Side-chain chemistry of a nanobody against the SBT3.1 inhibitor I9 domain

A site that mixes greasy strand residues, exposed backbone groups and polar helical side chains poses a chemical problem: a binder must cover the nonpolar surface while replacing the hydrogen bonds that buried polar groups lose with water. Here that site lay on the inhibitor I9 domain of the Arabidopsis thaliana subtilisin-like protease SBT3.1, and the binder was a 116-residue nanobody.

Target sequence: VYIFYLGERKHDDPNLVTQSHLEILKSVLGSEEATNKSMVYSYHHGFSGFAAKLKPAEAEKLKKHPEVIILLENRK

Starting nanobody: QLQLVESGGGLVQAGGSMRLSCAASGSISDYTMGWHRQAPGKQRELVAAIRYEITLYDDSVKGRFTISRDNTKNTVYLQMNSLKVEDTAVYYCARYDWYGRRETYWGQGTQVTVSS

The predicted pose of the binder on its target:
């Protein structure tokens, strides 16, 4: 599993924060079903970030996404 | 309406072990299940989460706590070993739906008190 840090929340509403995480994931995974199955946890209080099950190539693409600040962990 | 009921909390000495259970009134198979805790005067914080066979832990509990689930019983567990006084908190079970309505369901909480 990979953890991505996105910085401060851009929305006060946790649902909008999580929606933004799903949109970022979908930009790499291509479908709503793949995105749903990949999401492990959405950090939507405090800071913005998420943990997802991804292939290494997908994680590399996501690391380059404009909203991703840091890939925090590459956990097995 | 989904209900989550935590059990297994209580008083334990530092260094001891305790296992929490969370029984759900409905399916947990496709959802992220999580344990959070809230100490007096602090914000509720994620302790551990599980989706499918993938687990995630806060660094403060990694190596000491283990989250697990039994989908046939709609039950999630938190095995807590090597307990510290700092682990004292009310522990809450949660079910997250990241998709669709994005509703989070919470249990009532179970108190864990670790004495020195």
């Amino acid at each position: 599993v990979y953890i991505f840090y996105l910085g401060e929340r851009k929305h006060d509403d946790p649902n909008l924060v999580t929606q933004s995480h799903l949109e970022i994931l979908k930009s790499v995974l291509g479908s709503e079903e793949a995105t749903n199955k990949s999401m492990v946890y959405s950090y939507h209080h405090g800071f913005s970030g998420f943990a997802a099950k991804l292939k290494p190539a997908e994680a590399e693409k996501l690391k380059k996404h404009p909203e991703v600040i840091i890939l925090l962990e590459n956990r097995k | 309406q989904l209900q989550l009921v935590e059990s297994g909390g209580g008083l334990v000495q530092a260094g001891g072990s305790m296992r929490l259970s969370c029984a759900a009134s409905g399916s947990i198979s496709d959802y992220t299940m999580g344990w959070h805790r809230q100490a007096p005067g602090k914000q509720r914080e994620l302790v551990a989460a599980i989706r499918y066979e993938i687990t995630l832990y806060d660094d403060s509990v990694k190596g000491r706590f283990t989250i697990s689930r039994d989908n046939t019983k709609n039950t999630v567990y938190l095995q807590m070993n090597s307990l510290k006084v700092e682990d004292t908190a009310v522990y809450y079970c949660a079910r997250y739906d990241w998709y669709g309505r994005r509703e989070t369901y919470w249990g009532q909480g179970t108190q864990v008190t670790v004495s020195s």

All structures and effects on binding came from computation, not from experiment. Residues were numbered sequentially along each chain, without an antibody scheme. Each candidate was built on the best design so far, the incumbent, and compared with it.

1. W98F changed a CDR3 tryptophan that lay against target Met39, Val40, Tyr41 and Ser42 and hydrogen-bonded to the Val40 backbone. With W98F introduced, predicted affinity held about steady, and the starting design remained the incumbent. Phe98 covered the same residues plus target Thr18, although the backbone bond disappeared, as did one from binder Tyr96 to target Tyr41. Aromatic packing apparently sufficed in this setting.

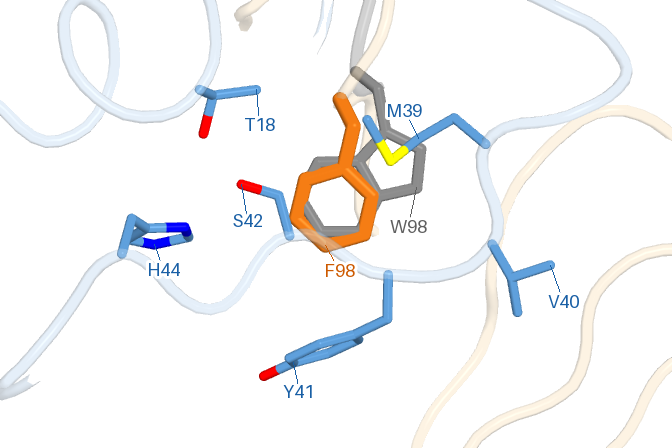
W98F beside target Thr18 and Met39 to Ser42, with the old side chain gray, the new one orange and target residues blue. Only one of the repeated predictions is pictured each time, with dashes for its possible hydrogen bonds; the discussion ignores those that don't recur across predictions.

2. Y57I/Y99W/R102Y altered CDR2 Tyr57, which grazed target Arg75, and two CDR3 residues: Tyr99, against target Leu22 and Asn36, and Arg102, against target Asn15, Thr18 and Gln19. The predicted effect was to reduce binding greatly. No reliable bound arrangement emerged, and the loss could not be assigned to any one mutation.

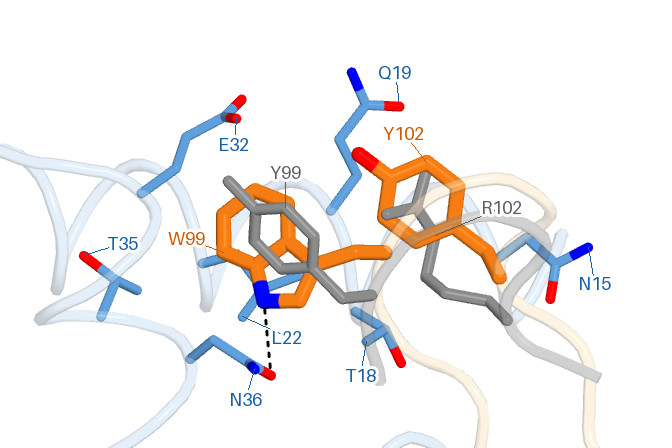
Y99W and R102Y near target Asn15, Thr18, Gln19, Leu22 and Asn36.

3. R102S shortened that same arginine, which also hydrogen-bonded to target Gln19. The target was predicted to find this candidate an essentially unchanged partner, so the incumbent stayed. Ser102 made no persistent contact, suggesting that the arginine's interactions had brought little net benefit.

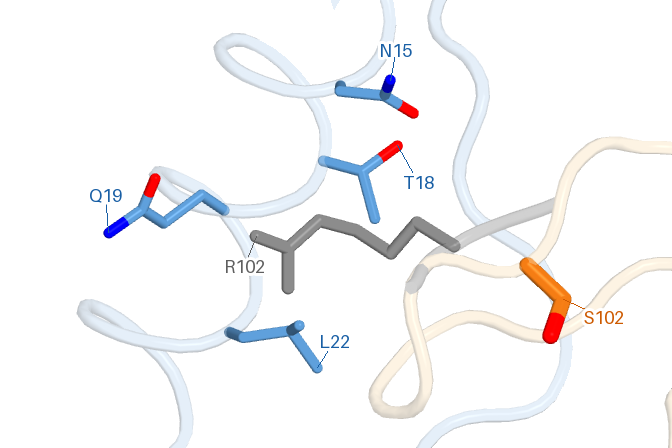
R102S beside target Asn15, Thr18, Gln19 and Leu22.

4. L56K/R102L replaced CDR2 Leu56, which rested on target Tyr41 and Ala51, together with Arg102. The affinity prediction was a steep decline from the incumbent. The nanobody could not be placed with confidence. Burying a lysine charge on nonpolar surface was a plausible cause, but neither mutation was tested alone.

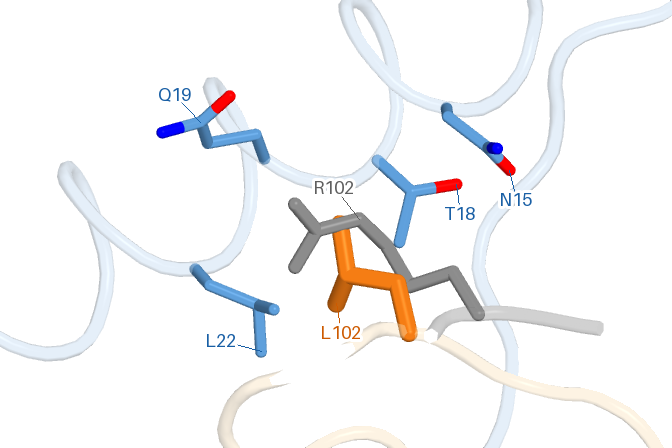
R102L facing target Asn15, Thr18, Gln19 and Leu22.

5. R102V put a small branched side chain where arginine had met target Asn15, Thr18 and Gln19. Relative to the incumbent, it was predicted to bind better, and it was carried forward. Val102 kept that packing without the hydrogen bond. Binder Arg51 reached target Lys37, binder Trp98 reached target Leu22, and the binder's Gly100 backbone bonded to target Glu32, while some polar contacts lapsed, including binder Asp59's salt bridge to target Arg75. Valine may have supplied packing that serine lacked, without the cost of immobilizing arginine.

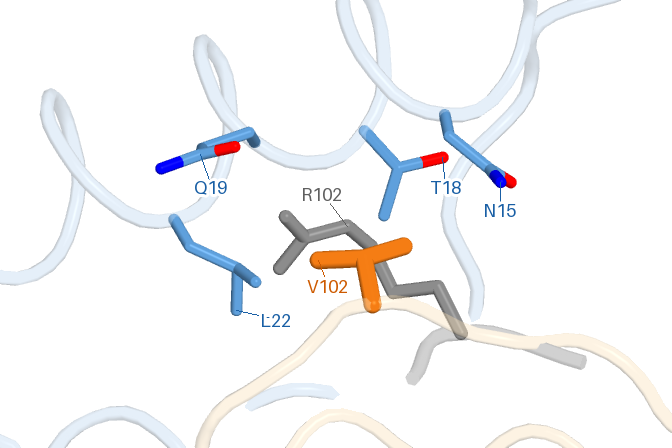
R102V alongside target Asn15, Thr18, Gln19 and Leu22.

6. W98I removed the rings of a residue that now touched target Leu22, Met39, Val40 and Tyr41. With this mutation, binding was expected to be severely compromised. No dependable complex was obtained, perhaps because isoleucine could not span the surface covered by the broad, flat indole.

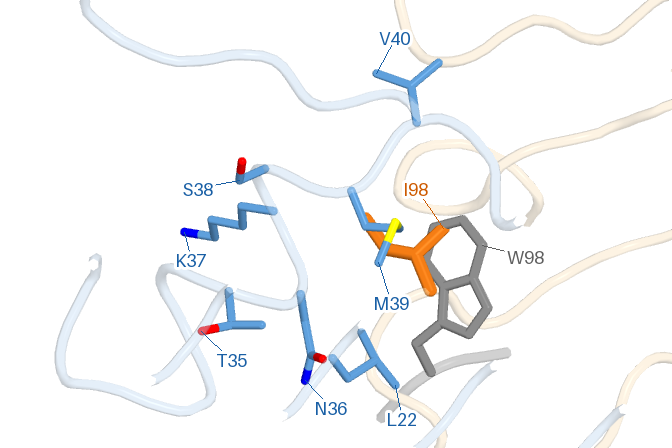
W98I overlaid on the earlier design's pose, near target Leu22, Asn36, Met39 and Val40.

7. G100K added a side chain to the CDR3 glycine whose backbone bonded to target Glu32. With G100K introduced, predicted affinity rose, and this candidate became the incumbent. Lys100 kept the backbone bond but showed no salt bridge, while binder Tyr52 gained a hydrogen bond to the target's Lys37 backbone. The local contacts did not explain the gain, though replacing flexible glycine may have steadied a suitable loop shape.

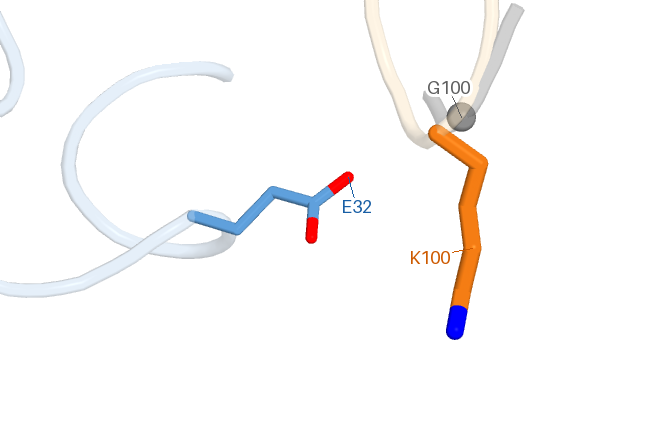
G100K next to target Glu32.

8. T32R/R51I/V102T touched all three CDRs. Binder Thr32 had bonded to the target's Val40 backbone, binder Arg51 to the backbone of target Asn36 and Met39, and binder Val102 had leaned on target Asn15, Thr18 and Gln19. The combination reduced predicted binding sharply. No trustworthy pose remained. Lost backbone recognition was a reasonable explanation, although the effects were not separated.

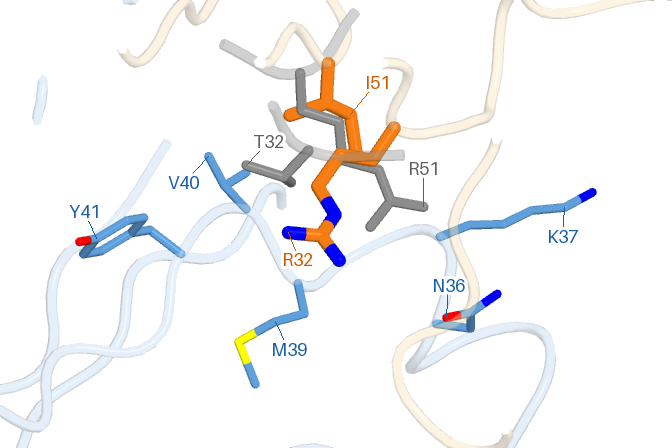
R51I and T32R near target Asn36, Lys37, Met39, Val40 and Tyr41.

9. T32V exchanged a hydroxyl for a methyl group in the CDR1 residue that bonded to the target's Val40 backbone. The target was predicted to find this a far looser partner. The complex had no well-defined geometry. Because threonine and valine are nearly the same shape, the result pointed to the hydroxyl and its hydrogen bond.

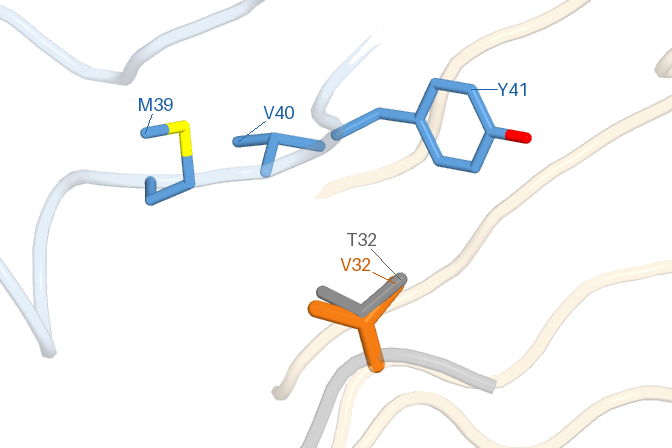
T32V beside target Met39, Val40 and Tyr41.

10. Y52F/Y96I/Y99K replaced three tyrosines. In CDR2, Tyr52 had bonded to the target's Lys37 backbone; in CDR3, Tyr96 had touched target Tyr41, and Tyr99 target Glu32, Glu33 and Asn36. The affinity prediction was an improvement over the incumbent, and all three were adopted. Phe52 met target Lys53, Ile96 stayed on target Tyr41, and Lys99 only brushed target Leu22 and Asn36. In the binder's framework, His36 gained packing and a hydrogen bond with target Tyr41, and Gln43 bonded to target His45. Closer framework engagement may have helped, but no single mutation could be credited.

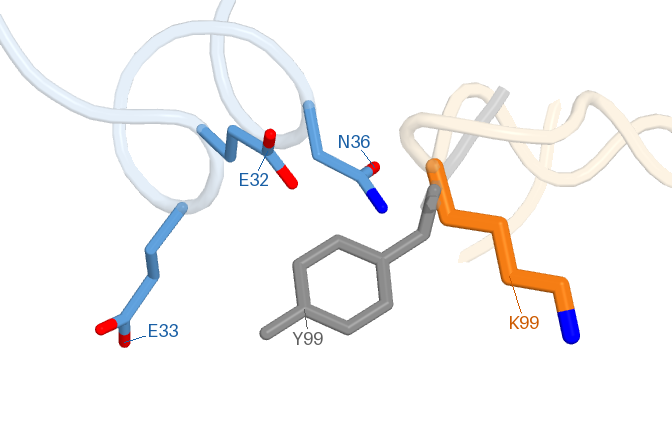
Y99K near target Glu32, Glu33 and Asn36.

11. T55S/W98S/K100L changed CDR2 Thr55, whose backbone bonded to target Arg75; Trp98, spread over target Thr18, Asn36 and Met39 to Ser42; and Lys100, by now salt-bridged to target Glu32. Relative to the incumbent, the candidate was predicted to bind far worse. Its placement was uncertain. Loss of the indole was a likely contributor, given W98I, though the other mutations may also have mattered.

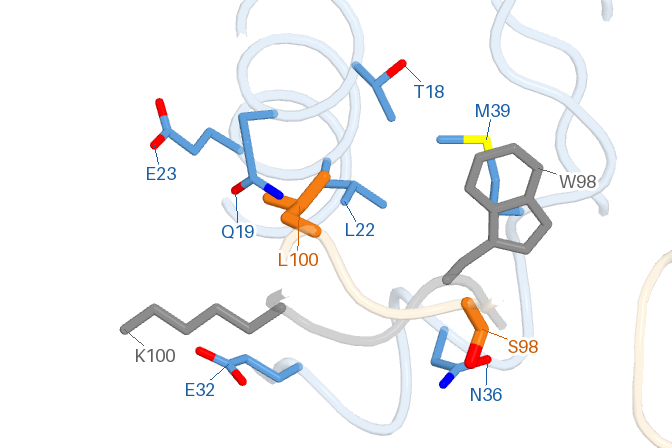
W98S and K100L overlaid on the earlier design's pose, near target Thr18, Gln19, Glu32, Asn36 and Met39.

12. W98V changed only the tryptophan covering that broad patch. Binding was expected to be heavily compromised. Val98 reached only target Met39, and new packing by binder Leu46 on target Tyr43 and binder Leu56 on target Ile3 and Tyr41 did not compensate. Valine was presumably too small for the space.

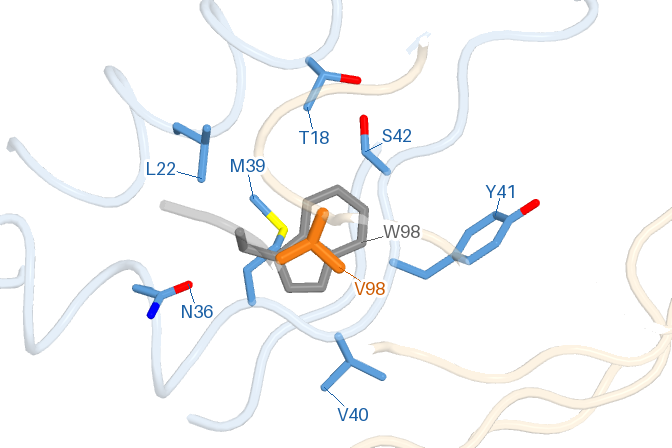
W98V among target Thr18, Leu22, Asn36 and Met39 to Ser42.

13. R51K kept the charge of the CDR2 arginine that bonded to target Asn36 and Met39 and rested on target Val40. With R51K introduced, predicted affinity hardly moved, and arginine was retained. Lys51 bonded to the backbone of target Asn36, Lys37 and Met39 and still touched Val40. Either long, positive hydrogen-bond donor seemed able to serve these backbone carbonyls.

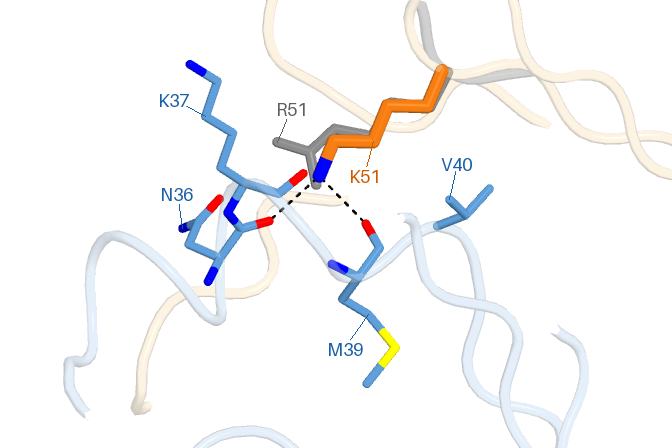
R51K facing target Asn36, Lys37, Met39 and Val40.

14. W98I/K99Y/K100R rewrote consecutive CDR3 residues: Trp98 on the patch around target Val40, Lys99 at the fringe of target Leu22 and Asn36, and Lys100 against target Glu32. The computed effect was a large reduction in binding. No credible complex emerged, as with W98I alone, so the neighboring mutations apparently could not make up for the missing indole.

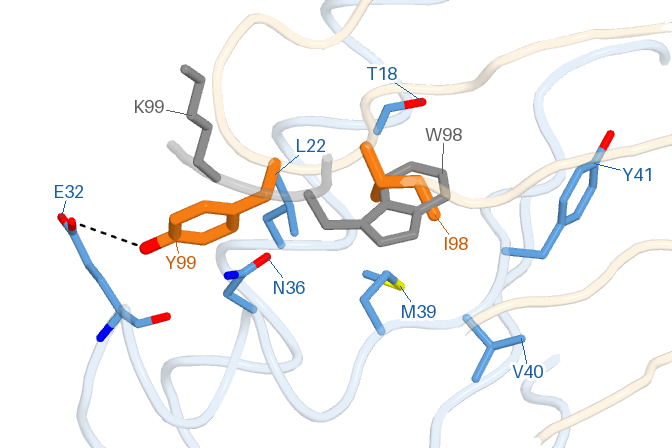
W98I and K99Y near target Leu22, Glu32, Asn36 and Met39 to Tyr41.

15. W98F was tried again, now with the tryptophan contacting target Thr18, Asn36 and Met39 to Ser42. The target was predicted to find this candidate a much looser partner. Phe98 kept most of that packing and added target Leu22, but binder Gln43 and Glu45 lost contact with target His45. The smaller ring may have shifted how the framework sat. A mutation that had been neutral in the starting design was thus costly in a different background.

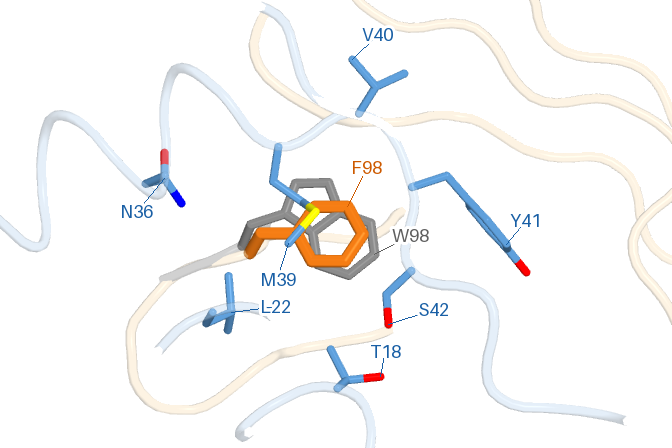
W98F among target Thr18, Leu22, Asn36 and Met39 to Ser42.

16. F52Y/E53D restored a CDR2 hydroxyl and shortened the adjacent acid. Binder Phe52 had lain against target Lys53, with which binder Glu53 formed a salt bridge. Predicted affinity improved over the incumbent, and both mutations were kept. Tyr52 bonded to the target's Lys37 backbone and touched target Lys37 and Lys53, and binder Arg51 regained its Lys37 packing. Asp53 made no lasting contact, and binder Lys100 lost its salt bridge to target Glu32. The new bond and packing may have outweighed these ion pairs, though neither mutation was isolated.

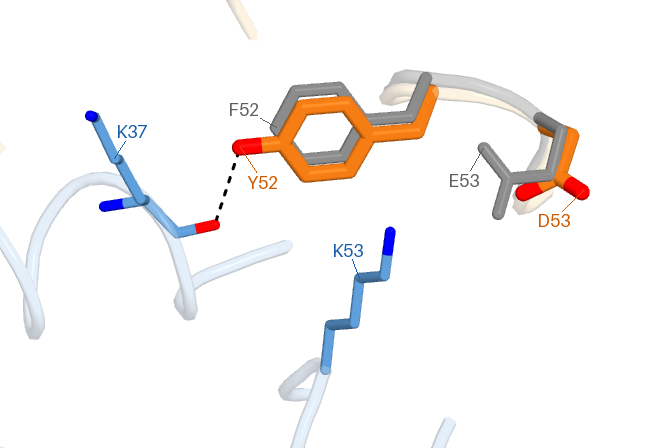
F52Y and E53D beside target Lys37 and Lys53.

17. K100P replaced the lysine that lay against target Glu32 and bonded through its backbone to target Gln19. Relative to the incumbent, it was predicted to bind worse. Pro100 still touched Glu32, but the backbone bond vanished, and binder Arg51 and Asp97 lost bonds to target Asn36. Proline, which restricts the backbone and has no amide hydrogen, probably imposed a less suitable loop shape.

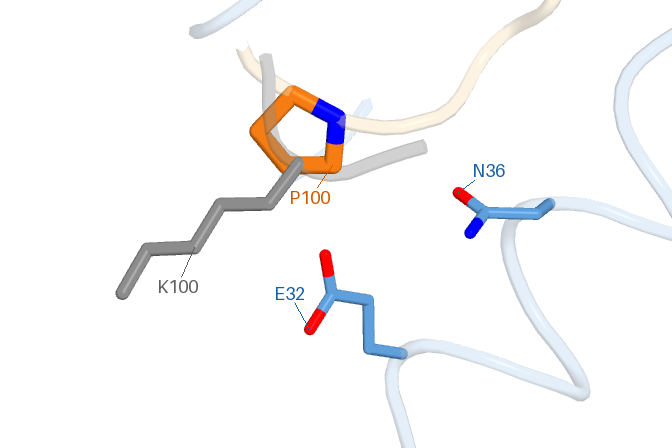
K100P near target Glu32 and Asn36.

18. R51G deleted the side chain that bonded to target Asn36 and Met39 and lay across target Lys37 and Val40. Binding was expected to be greatly compromised. The nanobody found no convincing position. Together with the tolerance for lysine, this suggested a need for a long donor reaching the target's backbone, although glycine's flexibility could have added to the loss.

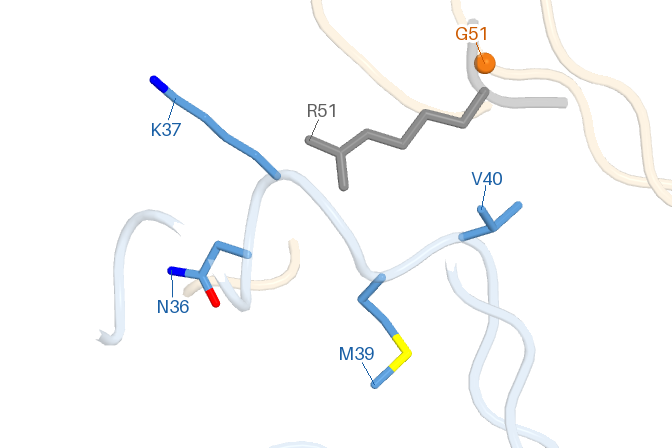
R51G beside target Asn36, Lys37, Met39 and Val40.

19. I54R introduced a charge where a CDR2 isoleucine nestled against target Val1, Val40 and Lys53. With I54R introduced, predicted affinity fell steeply. Arg54 kept those neighbors and even bonded to the target's Lys37 backbone, but binder Tyr52 lost its own bond there and its Lys53 packing, and binder Arg51 left target Val40. The long cation probably disturbed adjacent binder residues and suited a patch of valines and lysine poorly.

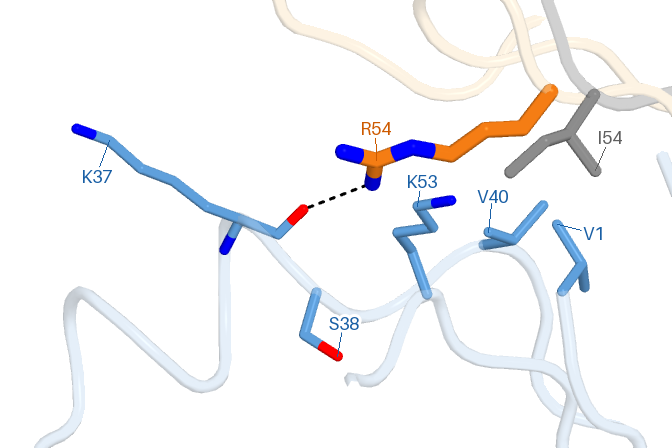
I54R among target Val1, Lys37, Val40 and Lys53.

The best design overall was candidate 16, predicted to bind far better than the start, with a confidently modelled interface. It carried E53D/Y96I/Y99K/G100K/R102V, position 52 having returned to tyrosine.

Final nanobody: QLQLVESGGGLVQAGGSMRLSCAASGSISDYTMGWHRQAPGKQRELVAAIRYDITLYDDSVKGRFTISRDNTKNTVYLQMNSLKVEDTAVYYCARIDWKKRVETYWGQGTQVTVSS

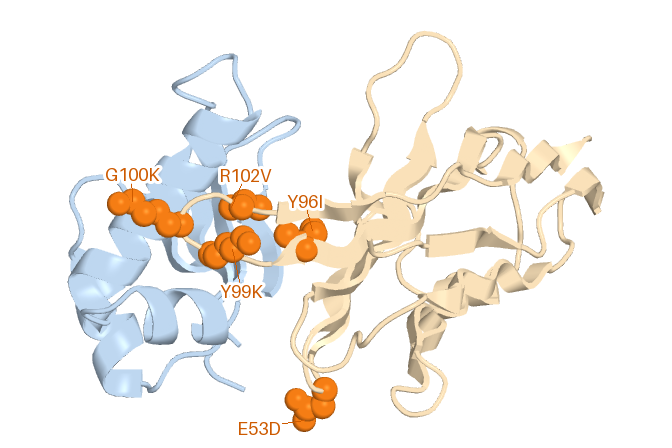
The final complex, with the target pale blue, the binder pale orange and side chains that differ from the start as orange spheres.

The predictions favored a binder that both covered the target's Asn36 to Ser42 segment and satisfied its backbone. On the binder, this meant tryptophan at 98 for broad packing, the threonine hydroxyl at 32, and arginine or lysine at 51. Around that core, the best design placed nonpolar Ile54, Leu56 and Ile96 on the target's strands, Tyr52 at the target's Lys37 backbone, and framework residues against target Tyr41, Tyr43 and His45. Toward the helices, compact valine was preferred at binder position 102, and lysine over glycine or proline at 100.

The predictions argued against shrinking binder Trp98, even to phenylalanine in the later background, against removing the donors at 32 or 51, and against arginine at 54 or, less certainly, lysine at 56. Salt bridges appeared more expendable than close packing and hydrogen bonds to the target's backbone.